# Side-chain swaps in a minibinder against LYR motif-containing protein 5

This site on LYR motif-containing protein 5, from Bilateria, mixes oily and charged chemistry. Its helices and a short loop present aromatic and aliphatic side chains among arginines, lysines and a glutamate, so a binder has to cover nonpolar surface while accommodating the charges beside it. Every statement about binding here comes from a prediction, with structures and outcomes alike computed rather than measured.

Target sequence: MAQPHRKAVLNLYKTLLYLGRDWPQGFDLFRKRLHKVFSKNSEETDPQKIQIMVKHGEFVVKEIEALYKLKKYRAMKRRYYDDN

Starting binder, 72 residues: MSPEEKEAVPLMKRLKEDAEAVKAGNPEELFPAEVKLGLVKDIFADGNAPPELKKAVDEFVRETEEALEKHQ

Backbone model:
């Protein structure tokens, strides 16, 4: 893992772990797959390539957050319509 | 269609663009695509959505499953 980006990589990993806790296919599978991706990418030493990978991961975090927001909205909508 | 549902349509279209990256052979997109596919399928499991949103969801699911199948 390149030292100039270590903090950003750790923060990204922690954020993705948090988001995976409620993944419908299971947190254990999410964690194993995430660890595999980060372990493979930790072999990269080029700081510019690492920064690109981190920025891509941060974009993916935003996409996942948007999906959880949509899940929450639809859950509340179903609750409304079920109050018959 | 509610404002939240109107915002979801462009979200699905942007997510579909990620499937194109997977089809192009970018292995770094495999795990993100799996995660997003699982979430979308869960979110819309009841099949109940406005027609425009349902179309966008179906297109995303179709394209993403197709892309992932090529990279099993």
């Amino acid at each position: 893992m390149a030292q100039p980006h270590r903090k950003a990589v750790l923060n990204l990993y922690k954020t993705l772990l948090y988001l995976g806790r409620d993944w419908p296919q299971g947190f254990d599978l999410f964690r194993k797959r995430l660890h595999k991706v980060f372990s493979k990418n930790s072999e990269e030493t080029d700081p510019q390539k690492i920064q690109i990978m981190v920025k891509h991961g941060e974009f993916v975090v935003k996409e996942i957050e948007a999906l959880y927001k949509l899940k929450k909205y639809r859950a509340m909508k179903r609750r409304y319509y079920d109050d018959n | 269609m509610s404002p939240e549902e109107k915002e979801a349509v462009p979200l699905m279209k942007r997510l579909k663009e990620d499937a194109e990256a997977v089809k192009a052979g970018n292995p770094e997109e495999l795990f993100p695509a799996e995660v997003k596919l699982g979430l979308v399928k869960d979110i819309f499991a009841d099949g109940n959505a406005p027609p425009e949103l349902k179309k966008a969801v179906d297109e995303f699911v179709r394209e993403t499953e197709e892309a992932l199948e090529k990279h099993q």

Each design is built on the baseline, meaning the best design so far, and is compared with it. Target residues are marked as such, and all others belong to the binder.

1. This design has valine in place of Lys36 and tyrosine in place of Asn48. Lys36, in helix 2, lies against target Leu67 and forms a salt bridge with target Glu63, while the loop residue Asn48 hydrogen-bonds through its backbone to target Arg74. Predicted binding is about the same, and neither swap is kept. Valine retains the packing without the bridge, and tyrosine retains the backbone bond, suggesting that neither original side chain is essential.

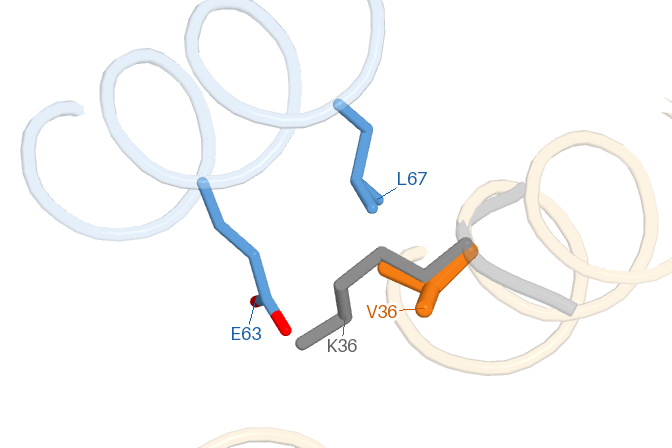
Valine in place of Lys36 beside target Glu63 and Leu67, with the old side chain gray, the new one orange and target residues blue. The close-ups each come from a single predicted structure, whose polar contacts are dashed; the description keeps to bonds found in a majority of the models.

2. Aspartate in place of Lys36 reverses the charge that pairs with target Glu63. The design is a much poorer predicted binder and is dropped. No reliable bound arrangement emerges, so contacts cannot be read. Since valine is tolerated here, repulsion from the target's glutamate is a likelier cause than the missing bridge.

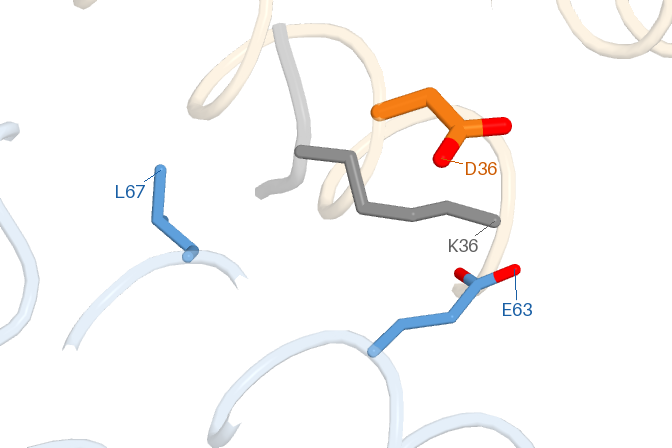
Aspartate in place of Lys36, with target Glu63 and Leu67.

3. Methionine goes in place of Glu4, which touches target Tyr73 from helix 1, and aspartate in place of Phe44, which covers target Leu70 and Arg74 from helix 2. The modelled interaction gets weaker, so the baseline stands. Met4 reaches target Leu70 and Arg74, Asp44 only grazes that arginine, and Ser2 and Glu5 lose their contacts. Trading an aromatic cover for a small charged group is plausibly costly, though the swaps are not separated.

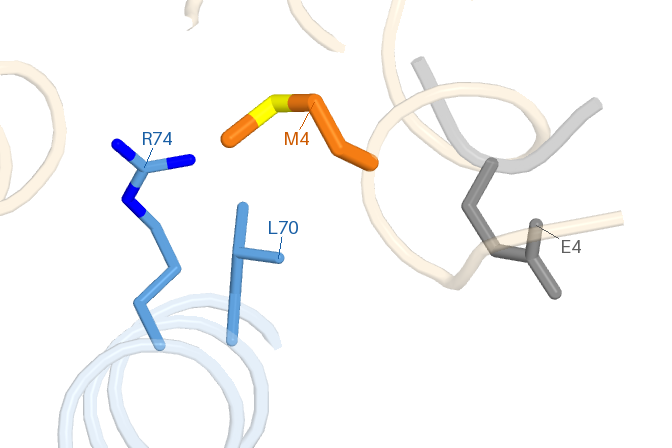
Methionine in place of Glu4 near target Leu70 and Arg74, with the old binder laid onto the new pose.

4. Alanine in place of Lys36, the partner of target Glu63, comes with valine in place of Ile43. That helix 2 isoleucine contacts target Leu67, Leu70 and Lys71, and its backbone bonds to target Arg74. Expected binding is essentially unchanged, and neither swap is carried forward. Ala36 only brushes target Leu67, while Val43 loses that leucine but keeps its other partners. Both positions seem to tolerate some trimming.

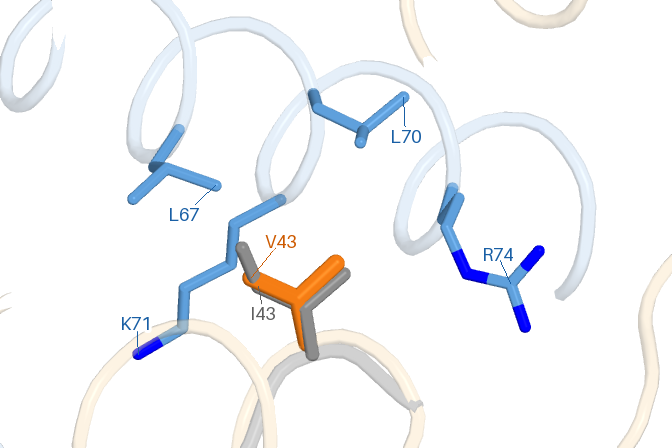
Valine in place of Ile43, with target Leu67, Leu70, Lys71 and Arg74.

5. Valine in place of Ile43 now appears alone, shortening the side chain that meets target Leu67, Leu70 and Lys71. The modelled interaction holds level, and Ile43 stays. Contact with target Leu67 again disappears, while Leu39 picks up target Ile64. The lost carbon may matter little because other binder residues also cover that leucine.

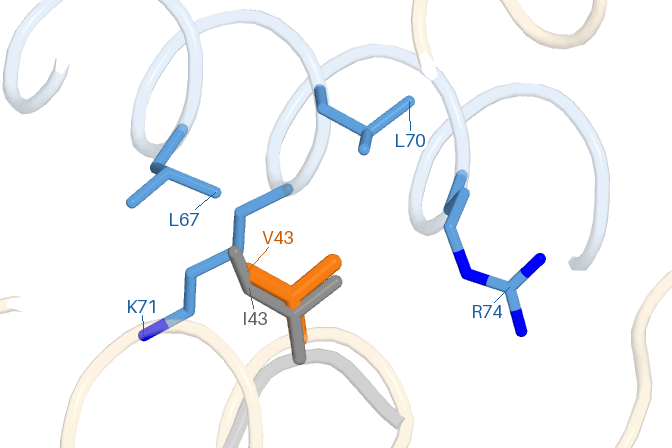
Valine in place of Ile43, beside target Leu67, Leu70, Lys71 and Arg74.

6. Serine in place of Gln72 alters the binder's last residue, which has no lasting contact with the target. The result is a comparable predicted binder and is not adopted. Serine finds no partner either, as expected for a position away from the interface.

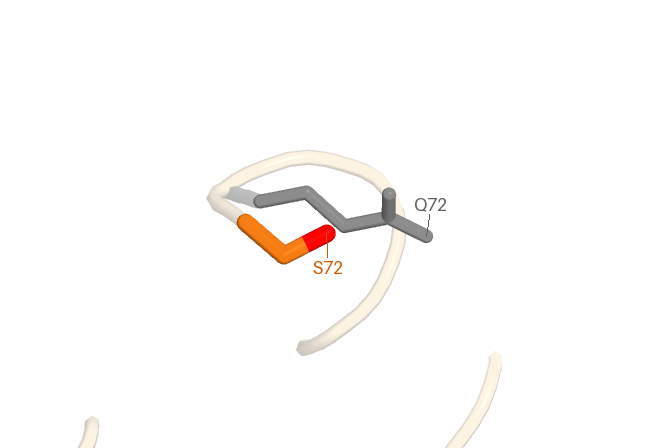
Serine in place of Gln72, with no target residue near enough to draw.

7. Glutamine goes in place of Pro32, which rests on target Val60 from helix 2. This design is a better predicted binder and becomes the baseline. Gln32 still meets that valine, while Arg14 gains a salt bridge to target Glu63 and Glu28 packs against and hydrogen-bonds to target Asn41. The binder's N-terminal residues let go of target Tyr73. Proline lacks a backbone amide hydrogen and constrains a helix, so replacing it may let this stretch settle more favorably.

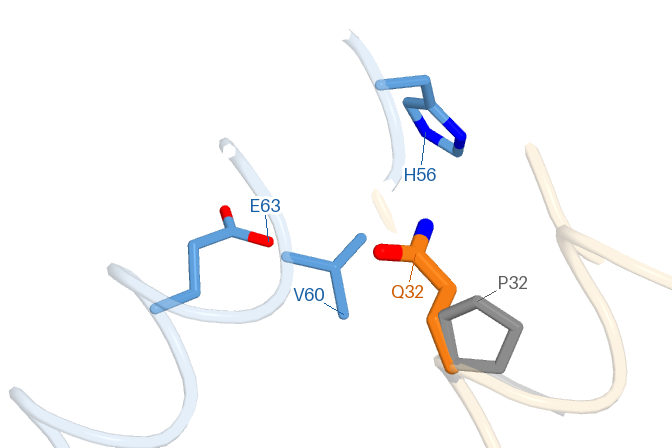
Glutamine in place of Pro32, with target His56, Val60 and Glu63.

8. Tyrosine in place of Leu11, in helix 1, accompanies arginine in place of Glu29, in helix 2. In the baseline, Leu11 only skims target Leu67 and Leu70, and Glu29 scarcely reaches target His56. The design is expected to be a weaker binder and is set aside. Tyr11 lies against target Glu63 and Leu67, Arg29 has no steady partner, and the recent contacts of Arg14 and Glu28 vanish. The bulky ring may displace Arg14, but this pair alone cannot assign the loss.

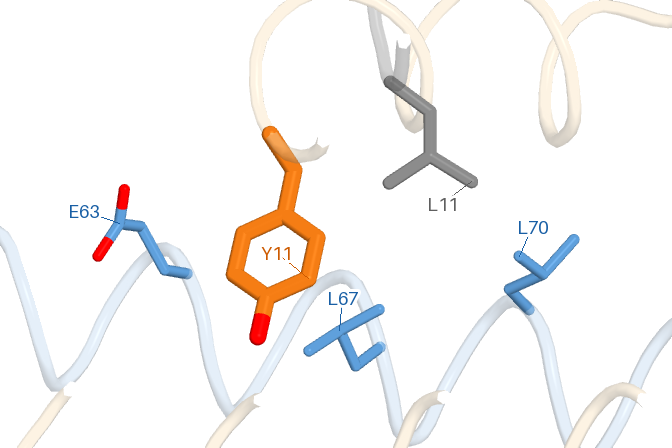
Tyrosine in place of Leu11, with target Glu63, Leu67 and Leu70.

9. Helix 2 receives methionine in place of Val35 and tyrosine in place of Asp42. Val35 sits against target Phe30 and Ile64 with a backbone hydrogen bond to target Trp23, and Asp42 touches target Pro24 and pairs with target Lys71. The modelled interaction gets much weaker, and both swaps are discarded. The new side chains reach the same packing partners, but the backbone bond and salt bridge are gone, and Phe31 loses target Phe30. Crowding by methionine, the lost charge pair, or both could be responsible.

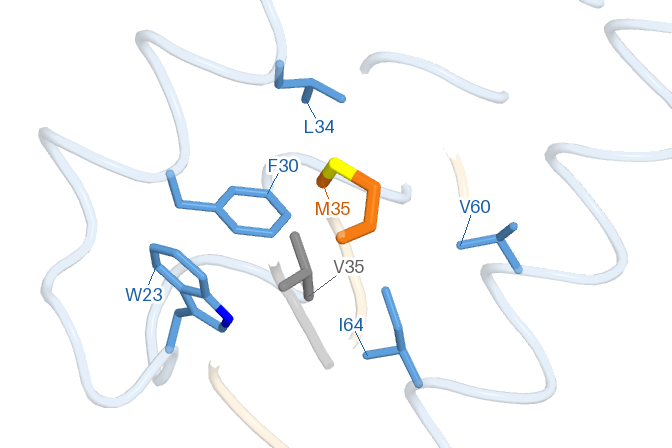
Methionine in place of Val35, among target Trp23, Phe30, Leu34, Val60 and Ile64.

10. Isoleucine in place of Gly38 adds a side chain where helix 2 lightly meets the target loop of Trp23, Pro24 and Gln25. A poorer predicted binder results, so glycine stays. Isoleucine packs against that loop, but target Trp23 loses its contact with Glu34 and its hydrogen bond to the Val35 backbone. A side chain that branches close to the backbone may nudge the tryptophan out of position.

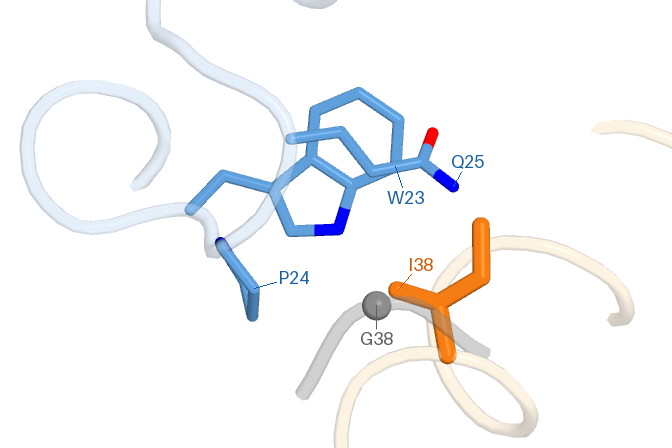
Isoleucine in place of Gly38, with target Trp23, Pro24 and Gln25.

11. This design puts leucine in place of Gln32, on target Val60, and glutamine in place of Ile43, on target Leu67, Leu70 and Lys71. It is expected to be a much weaker binder and goes no further. Leu32 keeps the valine contact. Gln43 hydrogen-bonds to the backbone of target Leu67 and lies against target Leu70, Lys71 and Arg74, while Arg14 and Glu34 lose contacts. A polar amide may be costly in a spot that accepts isoleucine or valine, although Leu32 could also contribute.

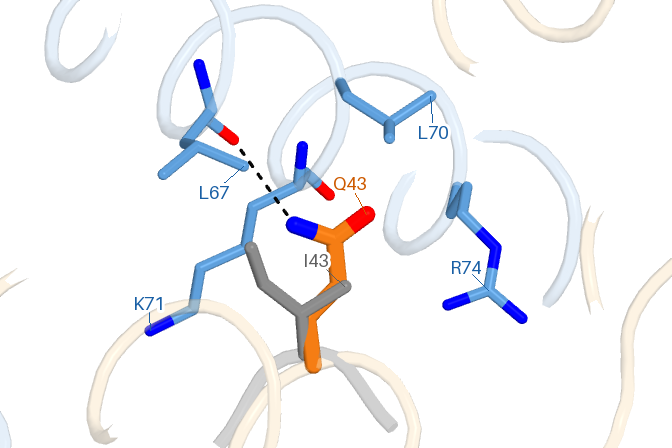
Glutamine in place of Ile43, with target Leu67, Leu70, Lys71 and Arg74.

12. Arginine in place of Glu29 is tried alone, at the glancing contact with target His56. Predicted binding hardly moves, and the baseline is retained. Arg29 leans on the histidine, Glu28 releases target Asn41, and the N-terminus regains contacts with target Tyr73 and Lys77. This tolerance points to Tyr11, alone or in combination, as the likely liability in design 8.

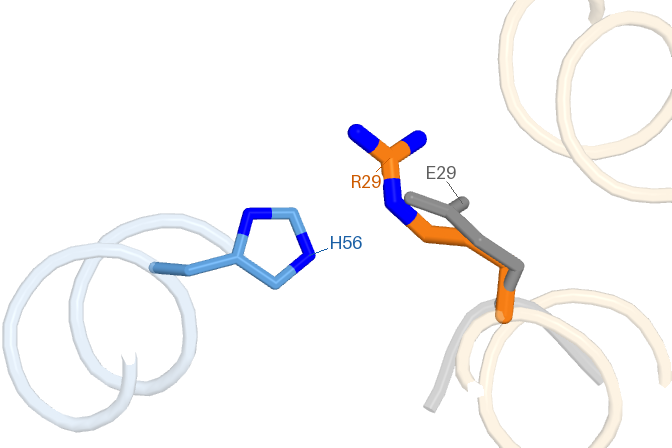
Arginine in place of Glu29, beside target His56.

13. Isoleucine goes in place of Phe31, whose ring extends from helix 2 to target Phe30, Arg33, Leu34 and Val37. The modelled interaction gets far weaker, and the swap is rejected. Of those partners, isoleucine reaches only the valine. Being hydrophobic is apparently not enough here, and the patch seems to need the length and flat face of a ring.

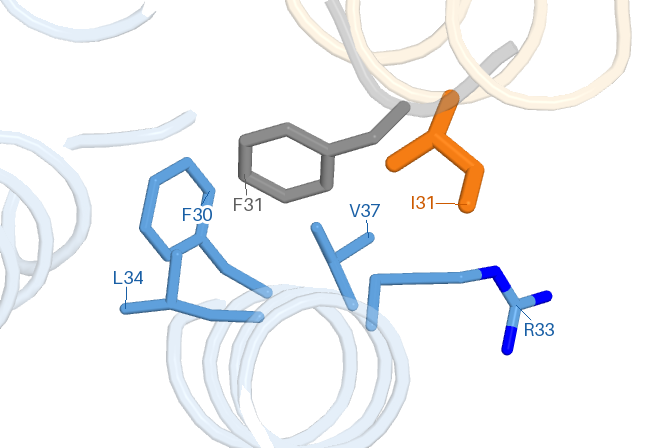
Isoleucine in place of Phe31, with target Phe30, Arg33, Leu34 and Val37.

14. Glutamate in place of Asp18, a helix 1 acid near target Glu63, is paired with glutamine in place of Gly38, which just reaches the target's Trp23 loop. The design is expected to be a stronger binder, and both swaps join Gln32 in the baseline. Gln38 lies against target Trp23 and Gln25 and hydrogen-bonds to the latter, while Glu18 still faces a like charge. Contacts with target Tyr73 return, and Arg14 and Glu34 lose their salt bridges. Unlike isoleucine, glutamine is slim near the backbone and leaves the Val35 backbone bond intact. That could explain the gain, but neither swap is isolated.

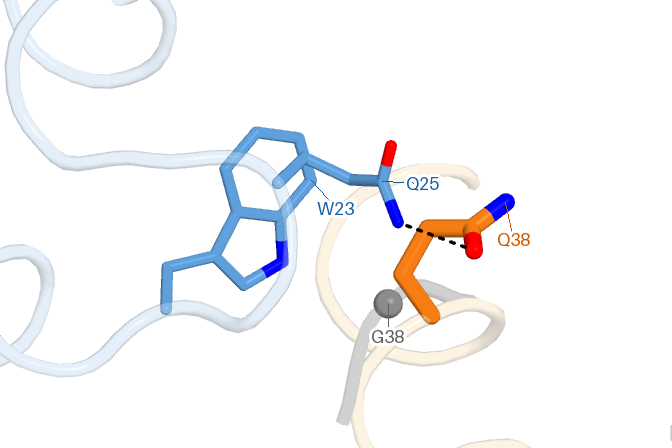
Glutamine in place of Gly38, with target Trp23 and Gln25.

15. Aspartate goes in place of Glu34, which touches target Trp23 from helix 2, and phenylalanine in place of His71, a helix 3 residue with no regular target partner. This is an equivalent predicted binder, so the baseline holds. Asp34 trades the tryptophan contact for a salt bridge to target Arg33, perhaps an even exchange. Phe71 stays off the target, and Glu29 loses a hydrogen bond to target His56.

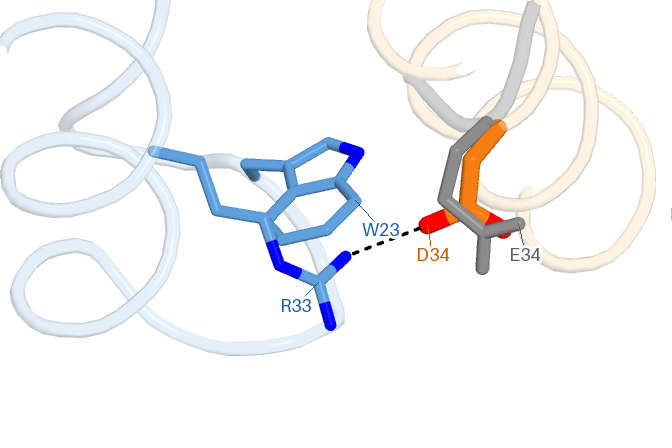
Aspartate in place of Glu34, with target Trp23 and Arg33.

16. Lysine in place of Glu28 and glutamine in place of Glu34 make helix 2 less acidic. Glu28 touches target Val37 and hydrogen-bonds to target Asn41, while Glu34 rests on target Trp23. Together they give a poorer predicted binder and are dropped. Lys28 keeps only the valine, Gln34 hydrogen-bonds to target Arg33, and Gln38 loses its bond to target Gln25. The lost bonds, or less negative charge near the arginine, may account for this, with neither swap singled out.

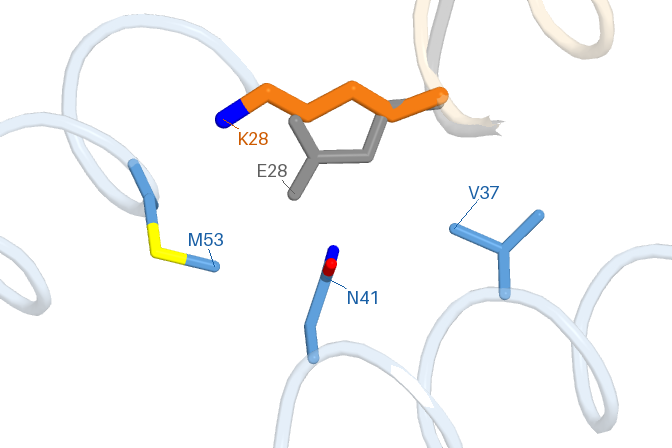
Lysine in place of Glu28, with target Val37, Asn41 and Met53.

17. Phenylalanine in place of His71 is the sole swap, at a helix 3 position without a consistent target contact. The modelled interaction is much as before, and histidine stays. Phe71 engages nothing on the target. Glu29 again loses its bond to target His56, which suggests that this bond contributes little.

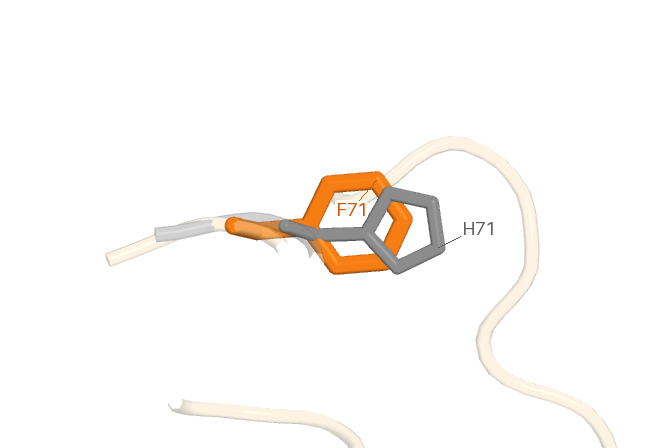
Phenylalanine in place of His71, with no target residue near enough to draw.

18. Leucine goes in place of Asp46, a loop residue that forms salt bridges with target Arg74 and Arg78. This design is expected to be a weaker binder and is not kept. Leu46 touches only target Arg78, and a new bridge from Glu34 to target Arg33 does not make up the difference. The neighboring arginines probably favor a carboxylate over nonpolar contact.

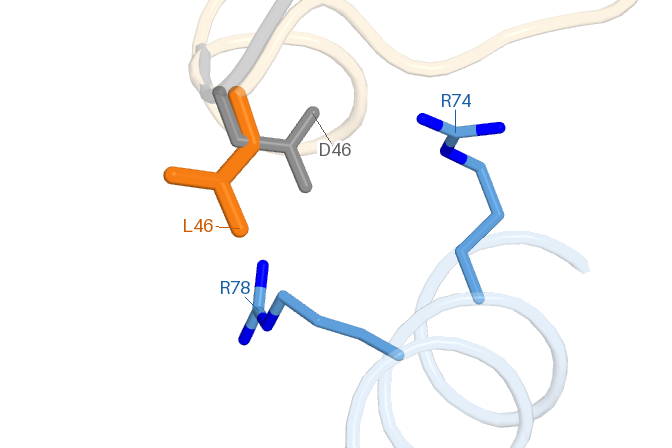
Leucine in place of Asp46, with target Arg74 and Arg78.

19. Serine in place of Glu29, which hydrogen-bonds to target His56, comes with arginine in place of Leu39, which nestles from helix 2 among target Trp23, Pro24, Leu67 and Tyr68. The modelled interaction gets much weaker, leaving the baseline in place. The binder shifts and releases target Tyr73, Ser29 has no stable contact, and Arg39 keeps target Leu67 but turns to pair with target Glu63. Since position 29 tolerates arginine, the likelier cause is the charge placed in the nonpolar pocket at 39, though that swap is not tested alone.

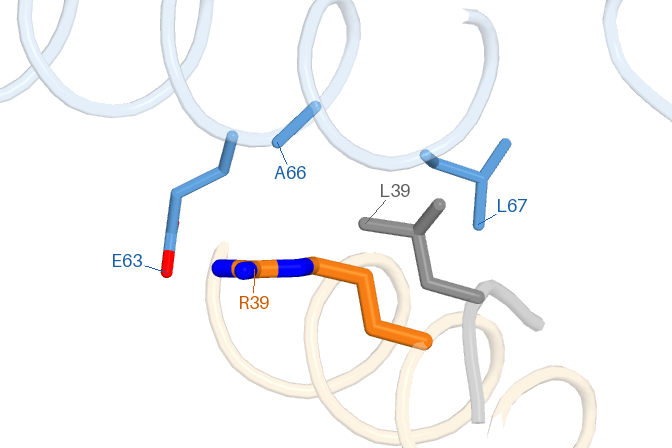
Arginine in place of Leu39 near target Glu63, Ala66 and Leu67, with the old binder laid onto the new pose.

The best design overall is design 14, a much better predicted binder than the start, with a confidently modelled interface. It carries glutamate in place of Asp18, glutamine in place of Pro32 and glutamine in place of Gly38.

Final binder: MSPEEKEAVPLMKRLKEEAEAVKAGNPEELFQAEVKLQLVKDIFADGNAPPELKKAVDEFVRETEEALEKHQ

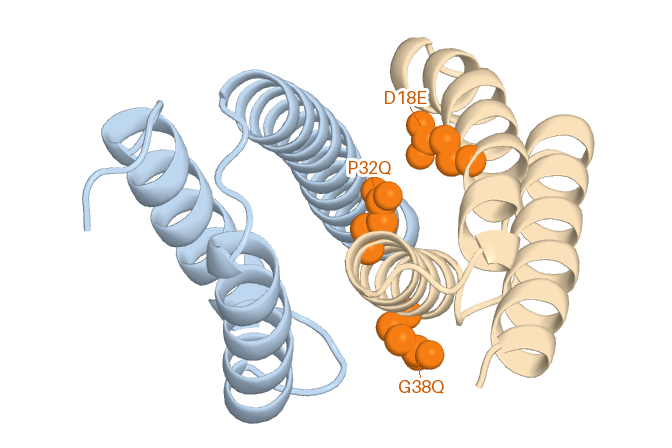
The whole final complex, with the target pale blue, the binder pale orange and the side chains that differ from the start as orange spheres.

The predictions favor a binder whose helix 2 presents a well-fitted nonpolar face. The clearest preference is an aromatic ring at 31, spanning target Phe30, Arg33, Leu34 and Val37. Paired swaps also suggest keeping a compact valine at 35, leucine at 39, isoleucine or valine at 43 and phenylalanine at 44, which together cover target Trp23, Ile64, Leu67 and Leu70.

Around that face, the predictions favor polar groups matched to their neighbors. Glutamine is preferred to proline at 32, where in the final model it touches target Val60 and hydrogen-bonds to target His56. An acid at 46 suits target Arg74 and Arg78. Glutamine at 38, facing target Gln25, is favored together with Glu18, and acids at 28, 34 and 42 are reasonable to retain, though that evidence also comes from pairs. Positions 29, 48, 71 and 72 show some latitude, and 36 accepts lysine, valine or alanine.

The predictions disfavor aspartate at 36 beside target Glu63, isoleucine at 31 or 38, and leucine at 46. With less certainty, they also argue against extra bulk at 11 or 35 and against polar or charged side chains at 39, 43 and 44.